# Antibody substitutions against a PadR family regulator

The target is a PadR family transcriptional regulator from Aliidiomarina.

Target sequence: MARNESEQIYKGLLDTLVLNVLLAEPNYGFGIKETLREQLGDDADVVKEATLYPLLHRLERKELVLSYRQPGDRGTPRKYYKITQSGHQYLKQQIEAWRQVSALLDRTIFKKD

Starting Fv, numbered sequentially along each chain: VH: EVQLVESGGGLVQPGGSLRLSCAASGFTFRSYDIHWVRQAPGKGLEWVGWISTSDGRTDYADSVKGRFTISADTSKNTAYLQMNSLRAEDTAVYYCARGDGYFDYWGQGTLVTVSS VL: DIQMTQSPSSLSASVGDRVTITCRASQDISLYLAWYQQKPGKAPKLLIYSADFLQSGVPSRFSGSGSGTDFTLTISSLQPEDFATYYCQQSLQRPYTFGQGTKVEIK

Backbone model:
Amino acid sequence: MARNESEQIYKGLLDTLVLNVLLAEPNYGFGIKETLREQLGDDADVVKEATLYPLLHRLERKELVLSYRQPGDRGTPRKYYKITQSGHQYLKQQIEAWRQVSALLDRTIFKKD
Amino acid sequence: EVQLVESGGGLVQPGGSLRLSCAASGFTFRSYDIHWVRQAPGKGLEWVGWISTSDGRTDYADSVKGRFTISADTSKNTAYLQMNSLRAEDTAVYYCARGDGYFDYWGQGTLVTVSS
Amino acid sequence: DIQMTQSPSSLSASVGDRVTITCRASQDISLYLAWYQQKPGKAPKLLIYSADFLQSGVPSRFSGSGSGTDFTLTISSLQPEDFATYYCQQSLQRPYTFGQGTKVEIK
């Protein structure tokens, strides 16, 4: 119950989190998943293959990422993703929007004003 | 409060070996990869290699491949650089750094001098 | 391997000057470029990542721009603490490679 409510909040920003992973370096699906799971800690259950791969496909259809094939760390061909110029601009907009939401929460719900 | 502290540098003869340590604190060690970057005196920066702290994968620059080995002990929040068959051109300050692609925190460096 | 070439190798400037440093990659690295500042006897400090994202705690007088192969670091109004050596680094792929550095000196 409480875990599911936290998961819904994280689902609302998962495309931003994925783009942020790809901002640092190009990565493949499993690598993106593992990076997000390490970052999310106790909330890592929101990052499942059933959630992540449809999201990557949607991001690519929106031209926010693009994919290509190259050998992975062990030589097996893998589908890598990298952020595009459009994805980079979208991510900046999303970060600013979330900063504004955070400031709103601070002065209202968290009462930090 | 993120800290990386290198140790183990010193003077060593060509062909010798040396092991550097990188003690990490102030962050979840398994959440960030550790890189080694070196800088010869008066020169620029050269990436040496890295380790994935989550699964132990490593990679190395061609200049050190086969001679240097990176390892990590997650129970001690410490990465290691084992340097074998050292050459004069390995003389440098060795930094450890954390990051994915780019490096947001660096240690202070430890000097390795390879000289007769 | 991706070679990174910085220009100029050094420059002299006064406090208050606008300083521009360029970095060129030997192949398309998209937006995967970082900038570092290094003072003598100190480790590098990250300034800019992913071409134009400012690292937390870095003054807003620092900015980055560019994509593909040509990138620029700008210091809009040079301060006394900005006299240092600056390095670019491609973060697209291993081995990660750095430019040769640009030394910014007091005029």
């Amino acid at each position: 119950m409480a875990r599911n409510e936290s998961e819904q909040i994280y689902k609302g920003l998962l495309d931003t989190l994925v783009l942020n992973v790809l901002l640092a370096e190009p990565n493949y699906g499993f690598g993106i998943k593992e990076t997000l799971r390490e970052q999310l800690g106790d909330d890592a259950d929101v990052v499942k293959e059933a959630t992540l791969y449809p999201l990557l496909h949607r991001l690519e259809r929106k031209e926010l990422v693009l994919s290509y094939r190259q050998p992975g760390d062990r030589g097996t061909p893998r589908k890598y993703y990298k952020i595009t110029q459009s994805g980079h601009q979208y991510l900046k907009q999303q970060i600013e929007a979330w900063r504004q939401v955070s400031a709103l929460l601070d002065r209202t719900i968290f009462k930090k004003d | 409060e993120v800290q990386l502290v290198e140790s183990g540098g010193g003077l060593v003869q060509p062909g010798g070996s040396l092991r550097l340590s990188c003690a990490a604190s102030g962050f979840t060690f398994r959440s960030y990869d550790i890189h080694w970057v070196r800088q010869a005196p008066g020169k620029g920066l050269e990436w040496v290699g890295w380790i994935s702290t989550s699964d132990g994968r490593t990679d190395y620059a061609d200049s050190v491949k086969g001679r240097f080995t990176i390892s990590a002990d997650t129970s001690k929040n410490t990465a290691y650089l084992q340097m074998n068959s050292l050459r004069a051109e390995d003389t440098a300050v060795y930094y450890c750094a954390r990051g994915d692609g780019y490096f947001d925190y660096w240690g202070q460096g430890t000097l390795v001098t390879v000289s007769s | 391997d991706i070679q990174m070439t910085q220009s100029p190798s050094s420059l002299s400037a006064s406090v208050g000057d606008r300083v521009t440093i360029t970095c060129r990659a030997s192949q398309d690295i998209s937006l995967y470029l970082a900038w570092y500042q290094q003072k003598p006897g100190k480790a590098p400090k990250l300034l800019i990542y992913s071409a134009d994202f400012l690292q937390s705690g870095v003054p807003s007088r620092f900015s980055g721009s560019g994509s593909g192969t040509d990138f620029t670091l700008t210091i809009s109004s040079l301060q006394p603490e900005d006299f240092a050596t600056y390095y670019c680094q491609q973060s697209l792929q291993r081995p990660y490679t750095f430019g040769q550095g640009t030394k910014v000196e007091i005029k």

Every structure and every change in binding described here is a computed prediction, not a measurement.

## Trial 1: heavy S31A + light D52P + light S91A

For the heavy S31A + light D52P + light S91A variant, predicted affinity falls sharply relative to the parent sequence, which for now is the starting design. In the parent, light Asp52 in CDR-L2 hydrogen bonds to target His88 and forms a salt bridge with target Lys92. The serines do less: heavy Ser31 in CDR-H1 grazes target Glu38, and light Ser91 in CDR-L3 skims target Ala24, Glu25 and Pro26.

The variant cannot be placed reliably on the target, so its contacts are unknown. The proline is my main suspect, since it removes the carboxylate and constrains the backbone, but the trial does not separate the three substitutions. None is kept.

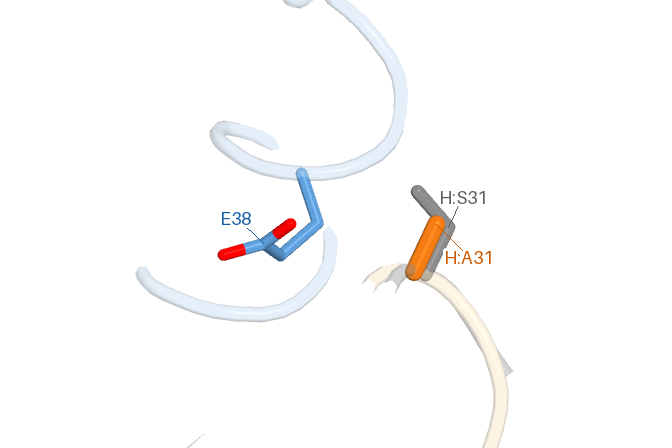
Heavy S31A near target Glu38, with the variant laid onto the parent's pose and the old side chain in gray, the new one in orange and the target in blue. Only one of the repeated predictions is pictured each time, with dashes for its possible hydrogen bonds; only those that persist from model to model count as bonds in the text.

## Trial 2: heavy R57I + light L92I

Per the model, heavy R57I + light L92I probably enhances recognition of the target. Heavy Arg57 in CDR-H2 gives up a salt bridge with target Asp73, and the isoleucine rests against target loop residues Asp73 and Arg74 instead. Light Ile92 in CDR-L3 sits on target Pro26, as the leucine does. Elsewhere, heavy Ser54 gains a hydrogen bond to target Glu38.

An exposed salt bridge competes with water and is often worth little, so trading it for compact packing may pay off. Either isoleucine could be responsible, and both enter the parent sequence.

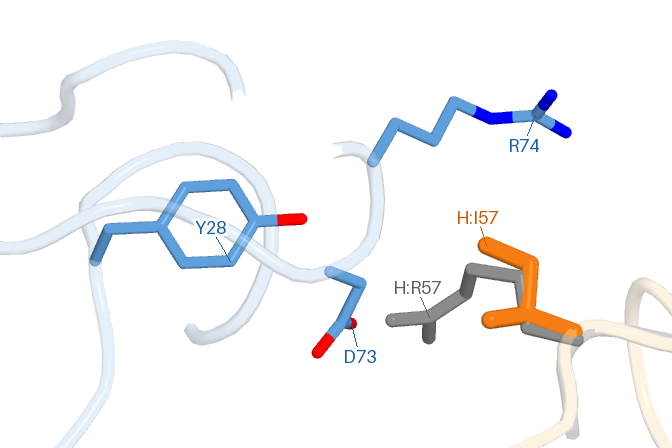
Heavy R57I with target Tyr28, Asp73 and Arg74.

## Trial 3: heavy S31Y + light S91L

Honestly, the heavy S31Y + light S91L mutant looks like a step backward in the prediction. Heavy Tyr31 makes fuller contact with target Glu38 than the serine does, while light Leu91 only skims target Glu25 and Pro26 despite its bulk.

The losses appear at other positions. Heavy Ser54 drops its hydrogen bond to target Glu38, light Tyr49 leaves target Leu23, and the backbone of light Ser50 no longer bonds to target His88. One or both larger side chains may be nudging the antibody out of position. The parent sequence stays as it is.

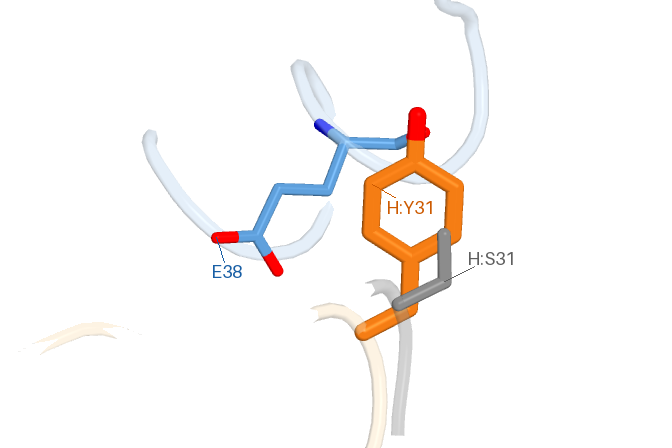
Heavy S31Y beside target Glu38.

## Trial 4: light Y32W

Light Y32W likely disfavors complex formation, and the predicted loss is large. Light Tyr32 in CDR-L1 hydrogen bonds to the backbone of target Leu22 and Ile83 while nestling among target Leu23, Ala24, Glu25, Pro26 and Lys82. With tryptophan there, no convincing bound arrangement emerges.

This is a single substitution, so the effect belongs to this position. The indole is bigger and lacks the hydroxyl, so it plausibly fails both to fit the site and to reach those backbone groups. The tyrosine stays.

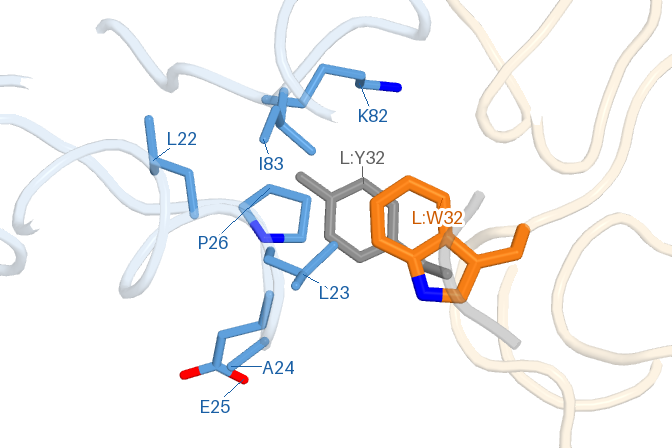
Light Y32W among target Leu22 through Pro26, Lys82 and Ile83.

## Trial 5: light L31K + light S91D

Light L31K + light S91D, compared with the parent sequence, is predicted to reduce affinity for the target severely. In the parent, light Leu31 in CDR-L1 lies against target helix residues Gln85 and His88, and light Ser91 is just within reach of target Glu25.

The variant yields no trustworthy complex to inspect. An aspartate at light 91 could repel target Glu25, and a lysine at light 31 could be a poor replacement for nonpolar packing. Neither idea is tested separately, and both substitutions are dropped.

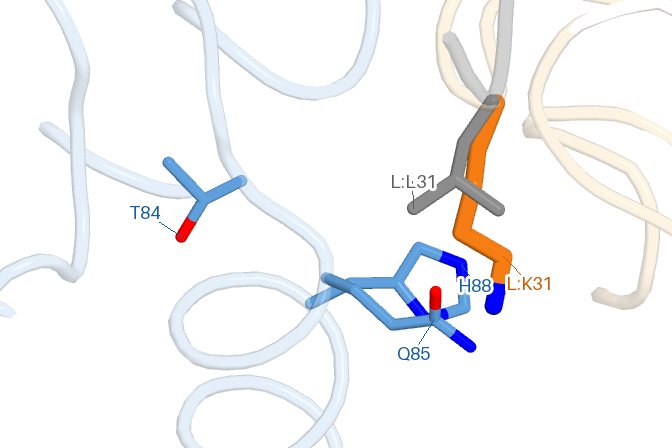
Light L31K, laid onto the parent's pose, with target Thr84, Gln85 and His88.

## Trial 6: light L31M

For the light L31M variant, predicted affinity stays about level with the parent sequence. Methionine keeps the leucine's contact with target His88 but not the one with target Gln85, and light Phe53 picks up contact with target Ile95.

The position appears to accept another hydrophobic side chain of similar size. With no clear gain, the parent keeps leucine.

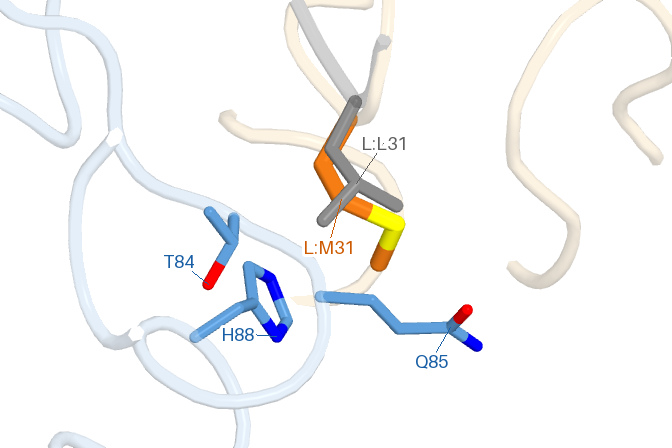
Light L31M with target Thr84, Gln85 and His88.

## Trial 7: heavy D100K

Per the model, heavy D100K probably improves recognition of the target. Heavy Asp100 in CDR-H3 holds a negative charge close to target Glu25. The lysine removes that pairing and leans against target Thr35, while light Tyr32 adds contact with target Leu22.

The simplest reading is electrostatic: this face of the target carries Glu25 and Glu38, so it should suit a positive side chain better than a negative one. The new packing may help too. Heavy Lys100 joins the parent sequence.

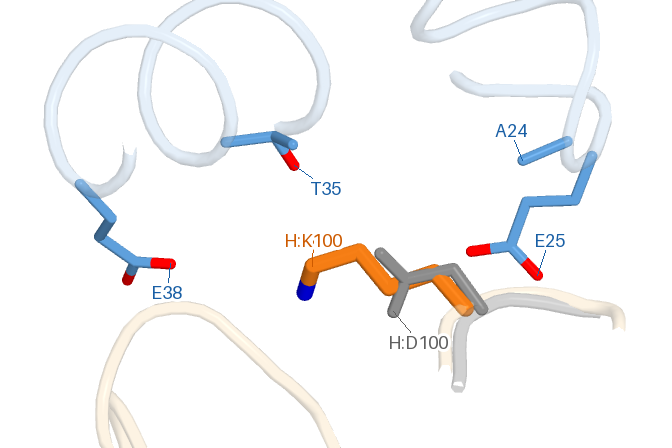
Heavy D100K with target Ala24, Glu25, Thr35 and Glu38.

## Trial 8: light Y32L + light Y49P

As modelled, the light Y32L + light Y49P mutant looks like a big step backward. Light Leu32 retains only target Glu25 and Pro26 from the tyrosine's contacts, and it has no hydroxyl to bond to the target backbone. In the framework, light Tyr49 rests on target Leu23, whereas the proline makes no lasting contact.

Light Ser91 gains a hydrogen bond to the backbone of target Ala24. However, light Ser50 loses its bond to the backbone of target Leu23, heavy Ser54 loses its bond to target Glu38, and heavy Ile57 comes off target Asp73. The result fits a need for tyrosine at light 32, though the proline could also distort the start of CDR-L2. Neither is kept.

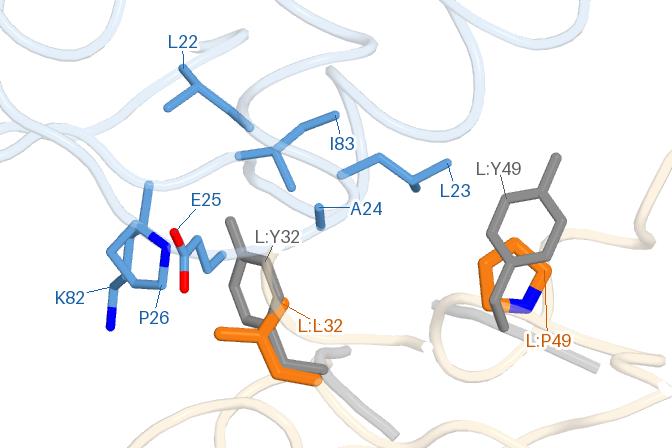
Light Y32L + light Y49P with target Leu22 through Pro26, Lys82 and Ile83.

## Trial 9: heavy F29R + light S91G + light Y96R

Heavy F29R + light S91G + light Y96R likely favors complex formation, according to the prediction. In CDR-L3, the hydrogen bond from light Tyr96 to target Glu25 becomes a salt bridge from arginine. Light Gly91 keeps the serine's faint contacts. Heavy Arg29 in CDR-H1 just reaches target Glu38, while the phenylalanine has no consistent contact.

Nearby, heavy Lys100 settles against target Glu25, and heavy Gly101 forms a backbone-to-backbone hydrogen bond with target Ala24. Heavy Ser31 and Ser54 lose hydrogen bonds to target Glu38. The new salt bridge is an attractive explanation, and the glycine may allow a closer approach, but the credit belongs to the set. All three enter the parent sequence.

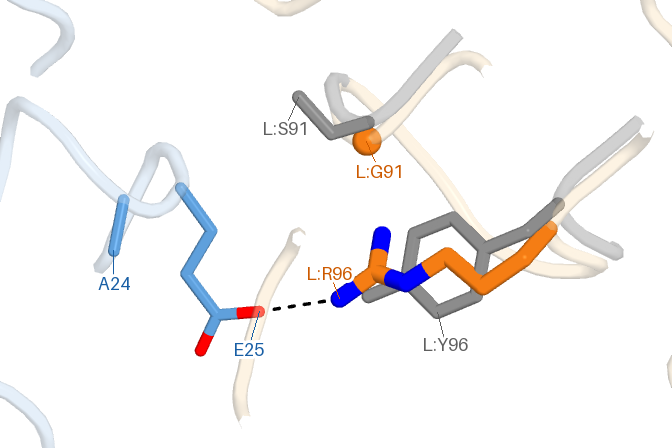
Light S91G + light Y96R with target Ala24 and Glu25.

## Trial 10: light S50G + light R96K

Light S50G + light R96K, compared with the parent sequence, is predicted to roughly preserve affinity. Light Lys96 maintains the salt bridge with target Glu25. In CDR-L2, light Gly50 loses the serine's packing and hydrogen bond with target Leu23 but keeps the backbone bond to target His88. Light Phe53 gains contact with target Leu91.

Unless opposing effects cancel, either positive residue serves at light 96 and the side chain of light Ser50 is dispensable. The parent is unchanged.

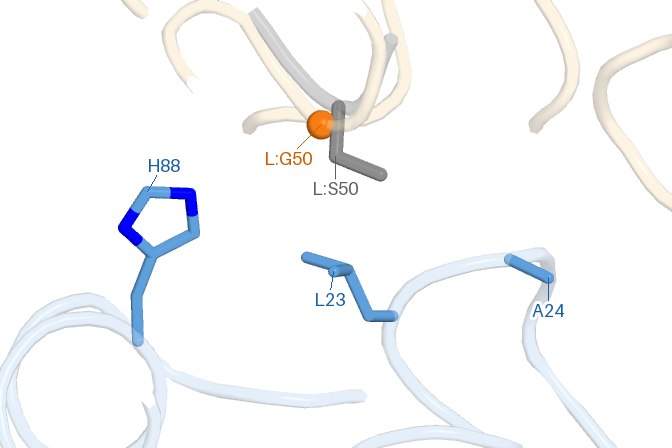
Light S50G with target Leu23, Ala24 and His88.

## Trial 11: heavy Y32R + light L31I + light I92V

For the heavy Y32R + light L31I + light I92V variant, computed affinity stays about level. Heavy Tyr32 in CDR-H1 only brushes target Glu38, and the arginine is similarly peripheral, near target Glu38 and Gln39. Light Ile31 keeps target His88 and trades target Gln85 for Ile83. Light Val92 still covers target Pro26, while light Tyr49 slips off target Leu23.

The aliphatic swaps seem to do much the same job as the residues they replace. The parent sequence is retained.

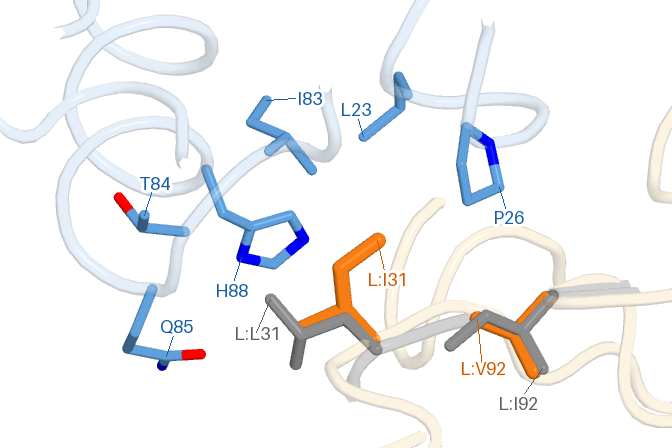
Light L31I + light I92V with target Leu23, Pro26, Ile83, Thr84, Gln85 and His88.

## Trial 12: light S50D + light I92Y + light R96V

Per the model, light S50D + light I92Y + light R96V probably impairs recognition badly. In the parent sequence, light Ser50 bonds to the backbone of target Leu23, light Ile92 covers target Pro26, and light Arg96 pairs with target Glu25. The variant has no dependable binding geometry.

Each substitution is a reasonable suspect. Valine cannot form the salt bridge, aspartate brings a charge up against target Leu23, and tyrosine may be too large beside target Pro26. All are discarded.

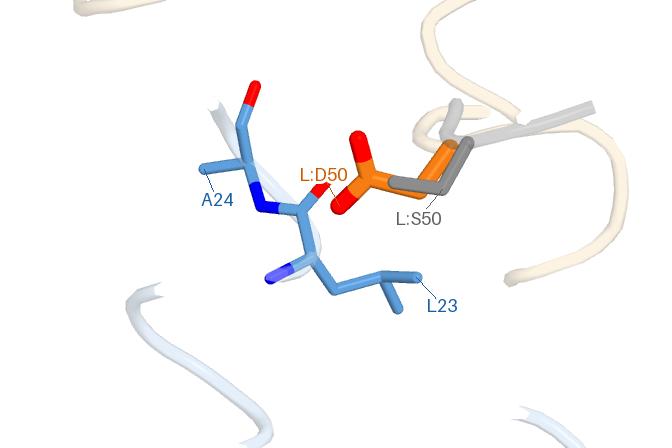
Light S50D with target Leu23 and Ala24.

## Trial 13: light D52K + light G91R

Honestly, the light D52K + light G91R mutant looks like a major setback for predicted binding. Lysine replaces the aspartate that engages target His88 and Lys92, which would turn a salt bridge into a meeting of like charges. Arginine adds considerable bulk where light Gly91 skims target Ala24, Glu25 and Pro26.

The complex is too uncertain to show new contacts, so repulsion and crowding remain inferences. The parent sequence stands.

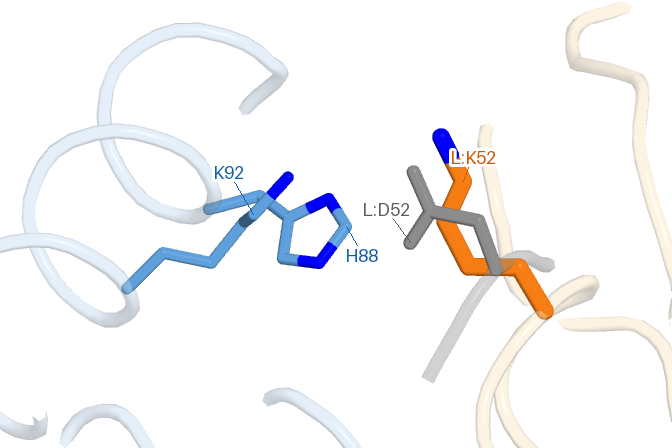
Light D52K with target His88 and Lys92.

## Trial 14: heavy G101T + light D52N

Heavy G101T + light D52N likely disfavors complex formation, by a wide computed margin. Light Asn52 still hydrogen bonds to target His88 and meets target Lys92 through packing and a backbone hydrogen bond, but the salt bridge is gone. In CDR-H3, heavy Thr101 bonds to the backbone of target Ala24, replacing the glycine's backbone-to-backbone bond.

Light Tyr32 also loses contact with target Leu23 and Ala24. Light Phe53 gains target Leu91, and heavy Asp33 no longer sits close to target Glu25, but these apparently do not compensate. The missing charge, the added bulk or both could be to blame, and neither substitution is kept.

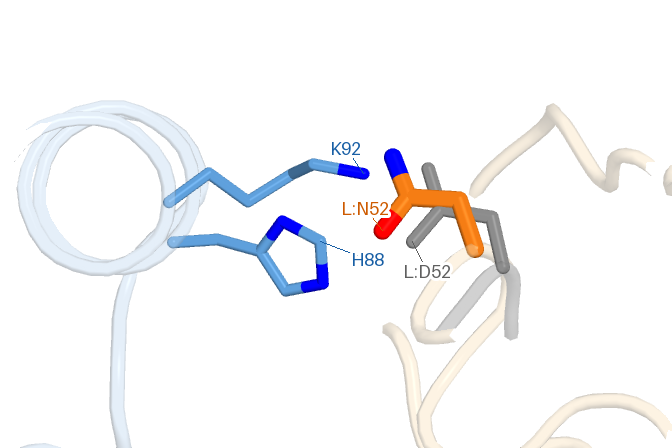
Light D52N with target His88 and Lys92.

## Trial 15: heavy S31P

Heavy S31P, compared with the parent sequence, is predicted to leave affinity about the same. Heavy Ser31 lies against target Glu38 in this parent, and proline only grazes it. That contact seems to contribute little, and the serine stays.

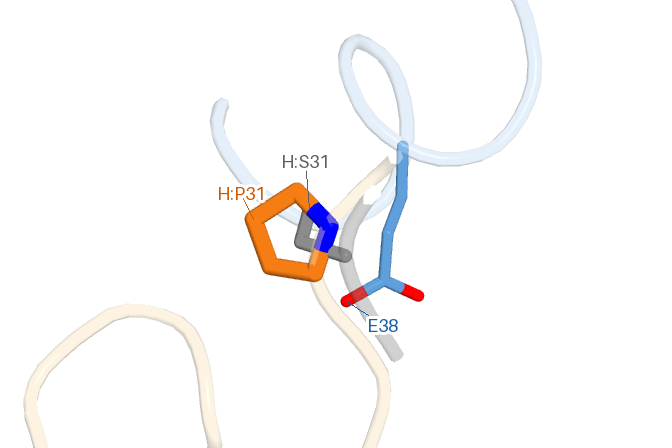
Heavy S31P beside target Glu38.

## The best design

The best design is the parent sequence from trial 9, carrying heavy F29R + R57I + D100K and light S91G + L92I + Y96R. It is predicted to bind far better than the start. Its interface is modelled with confidence and includes a salt bridge from heavy Lys100 to target Glu38.

Final sequence: VH: EVQLVESGGGLVQPGGSLRLSCAASGFTRRSYDIHWVRQAPGKGLEWVGWISTSDGITDYADSVKGRFTISADTSKNTAYLQMNSLRAEDTAVYYCARGKGYFDYWGQGTLVTVSS VL: DIQMTQSPSSLSASVGDRVTITCRASQDISLYLAWYQQKPGKAPKLLIYSADFLQSGVPSRFSGSGSGTDFTLTISSLQPEDFATYYCQQGIQRPRTFGQGTKVEIK

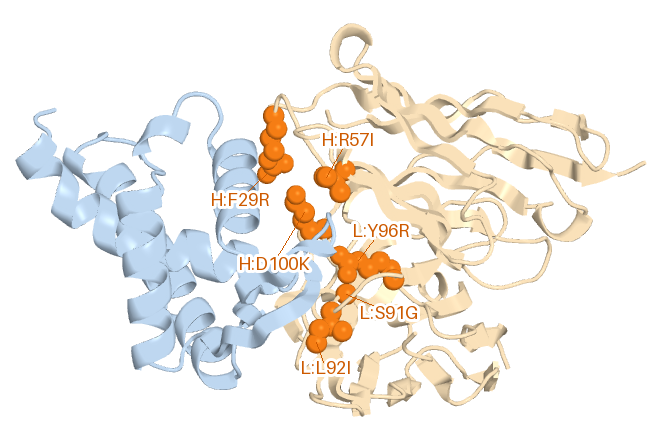
The whole final complex, with the target in pale blue, the binder in pale orange and the side chains that differ from the start as orange spheres.

## What this target wants from a binder

The predictions favor a light chain anchored by Tyr32, whose ring fits against target Leu23 through Pro26 while its hydroxyl reaches the target backbone. They also favor aspartate at light 52, facing target His88 and Lys92. Every variant lacking that aspartate fares far worse, although each carries other substitutions too.

Around target Glu25 and Glu38, they favor positive charge: lysine at heavy 100, the only gain traced to a single substitution, and arginine or lysine at light 96. Light Arg94 pairs with target Asp73 but is never varied. Medium-sized hydrophobic residues suit light 31, light 92 and heavy 57, while heavy 31 tolerates even proline.

The clearest thing to avoid is replacing light Tyr32. On the weaker evidence of combined substitutions, also avoid removing the charge at light 52, putting an acid at light 50 or 91, and adding bulk at light 91 or heavy 101, where the best predicted design has glycines beside target Ala24.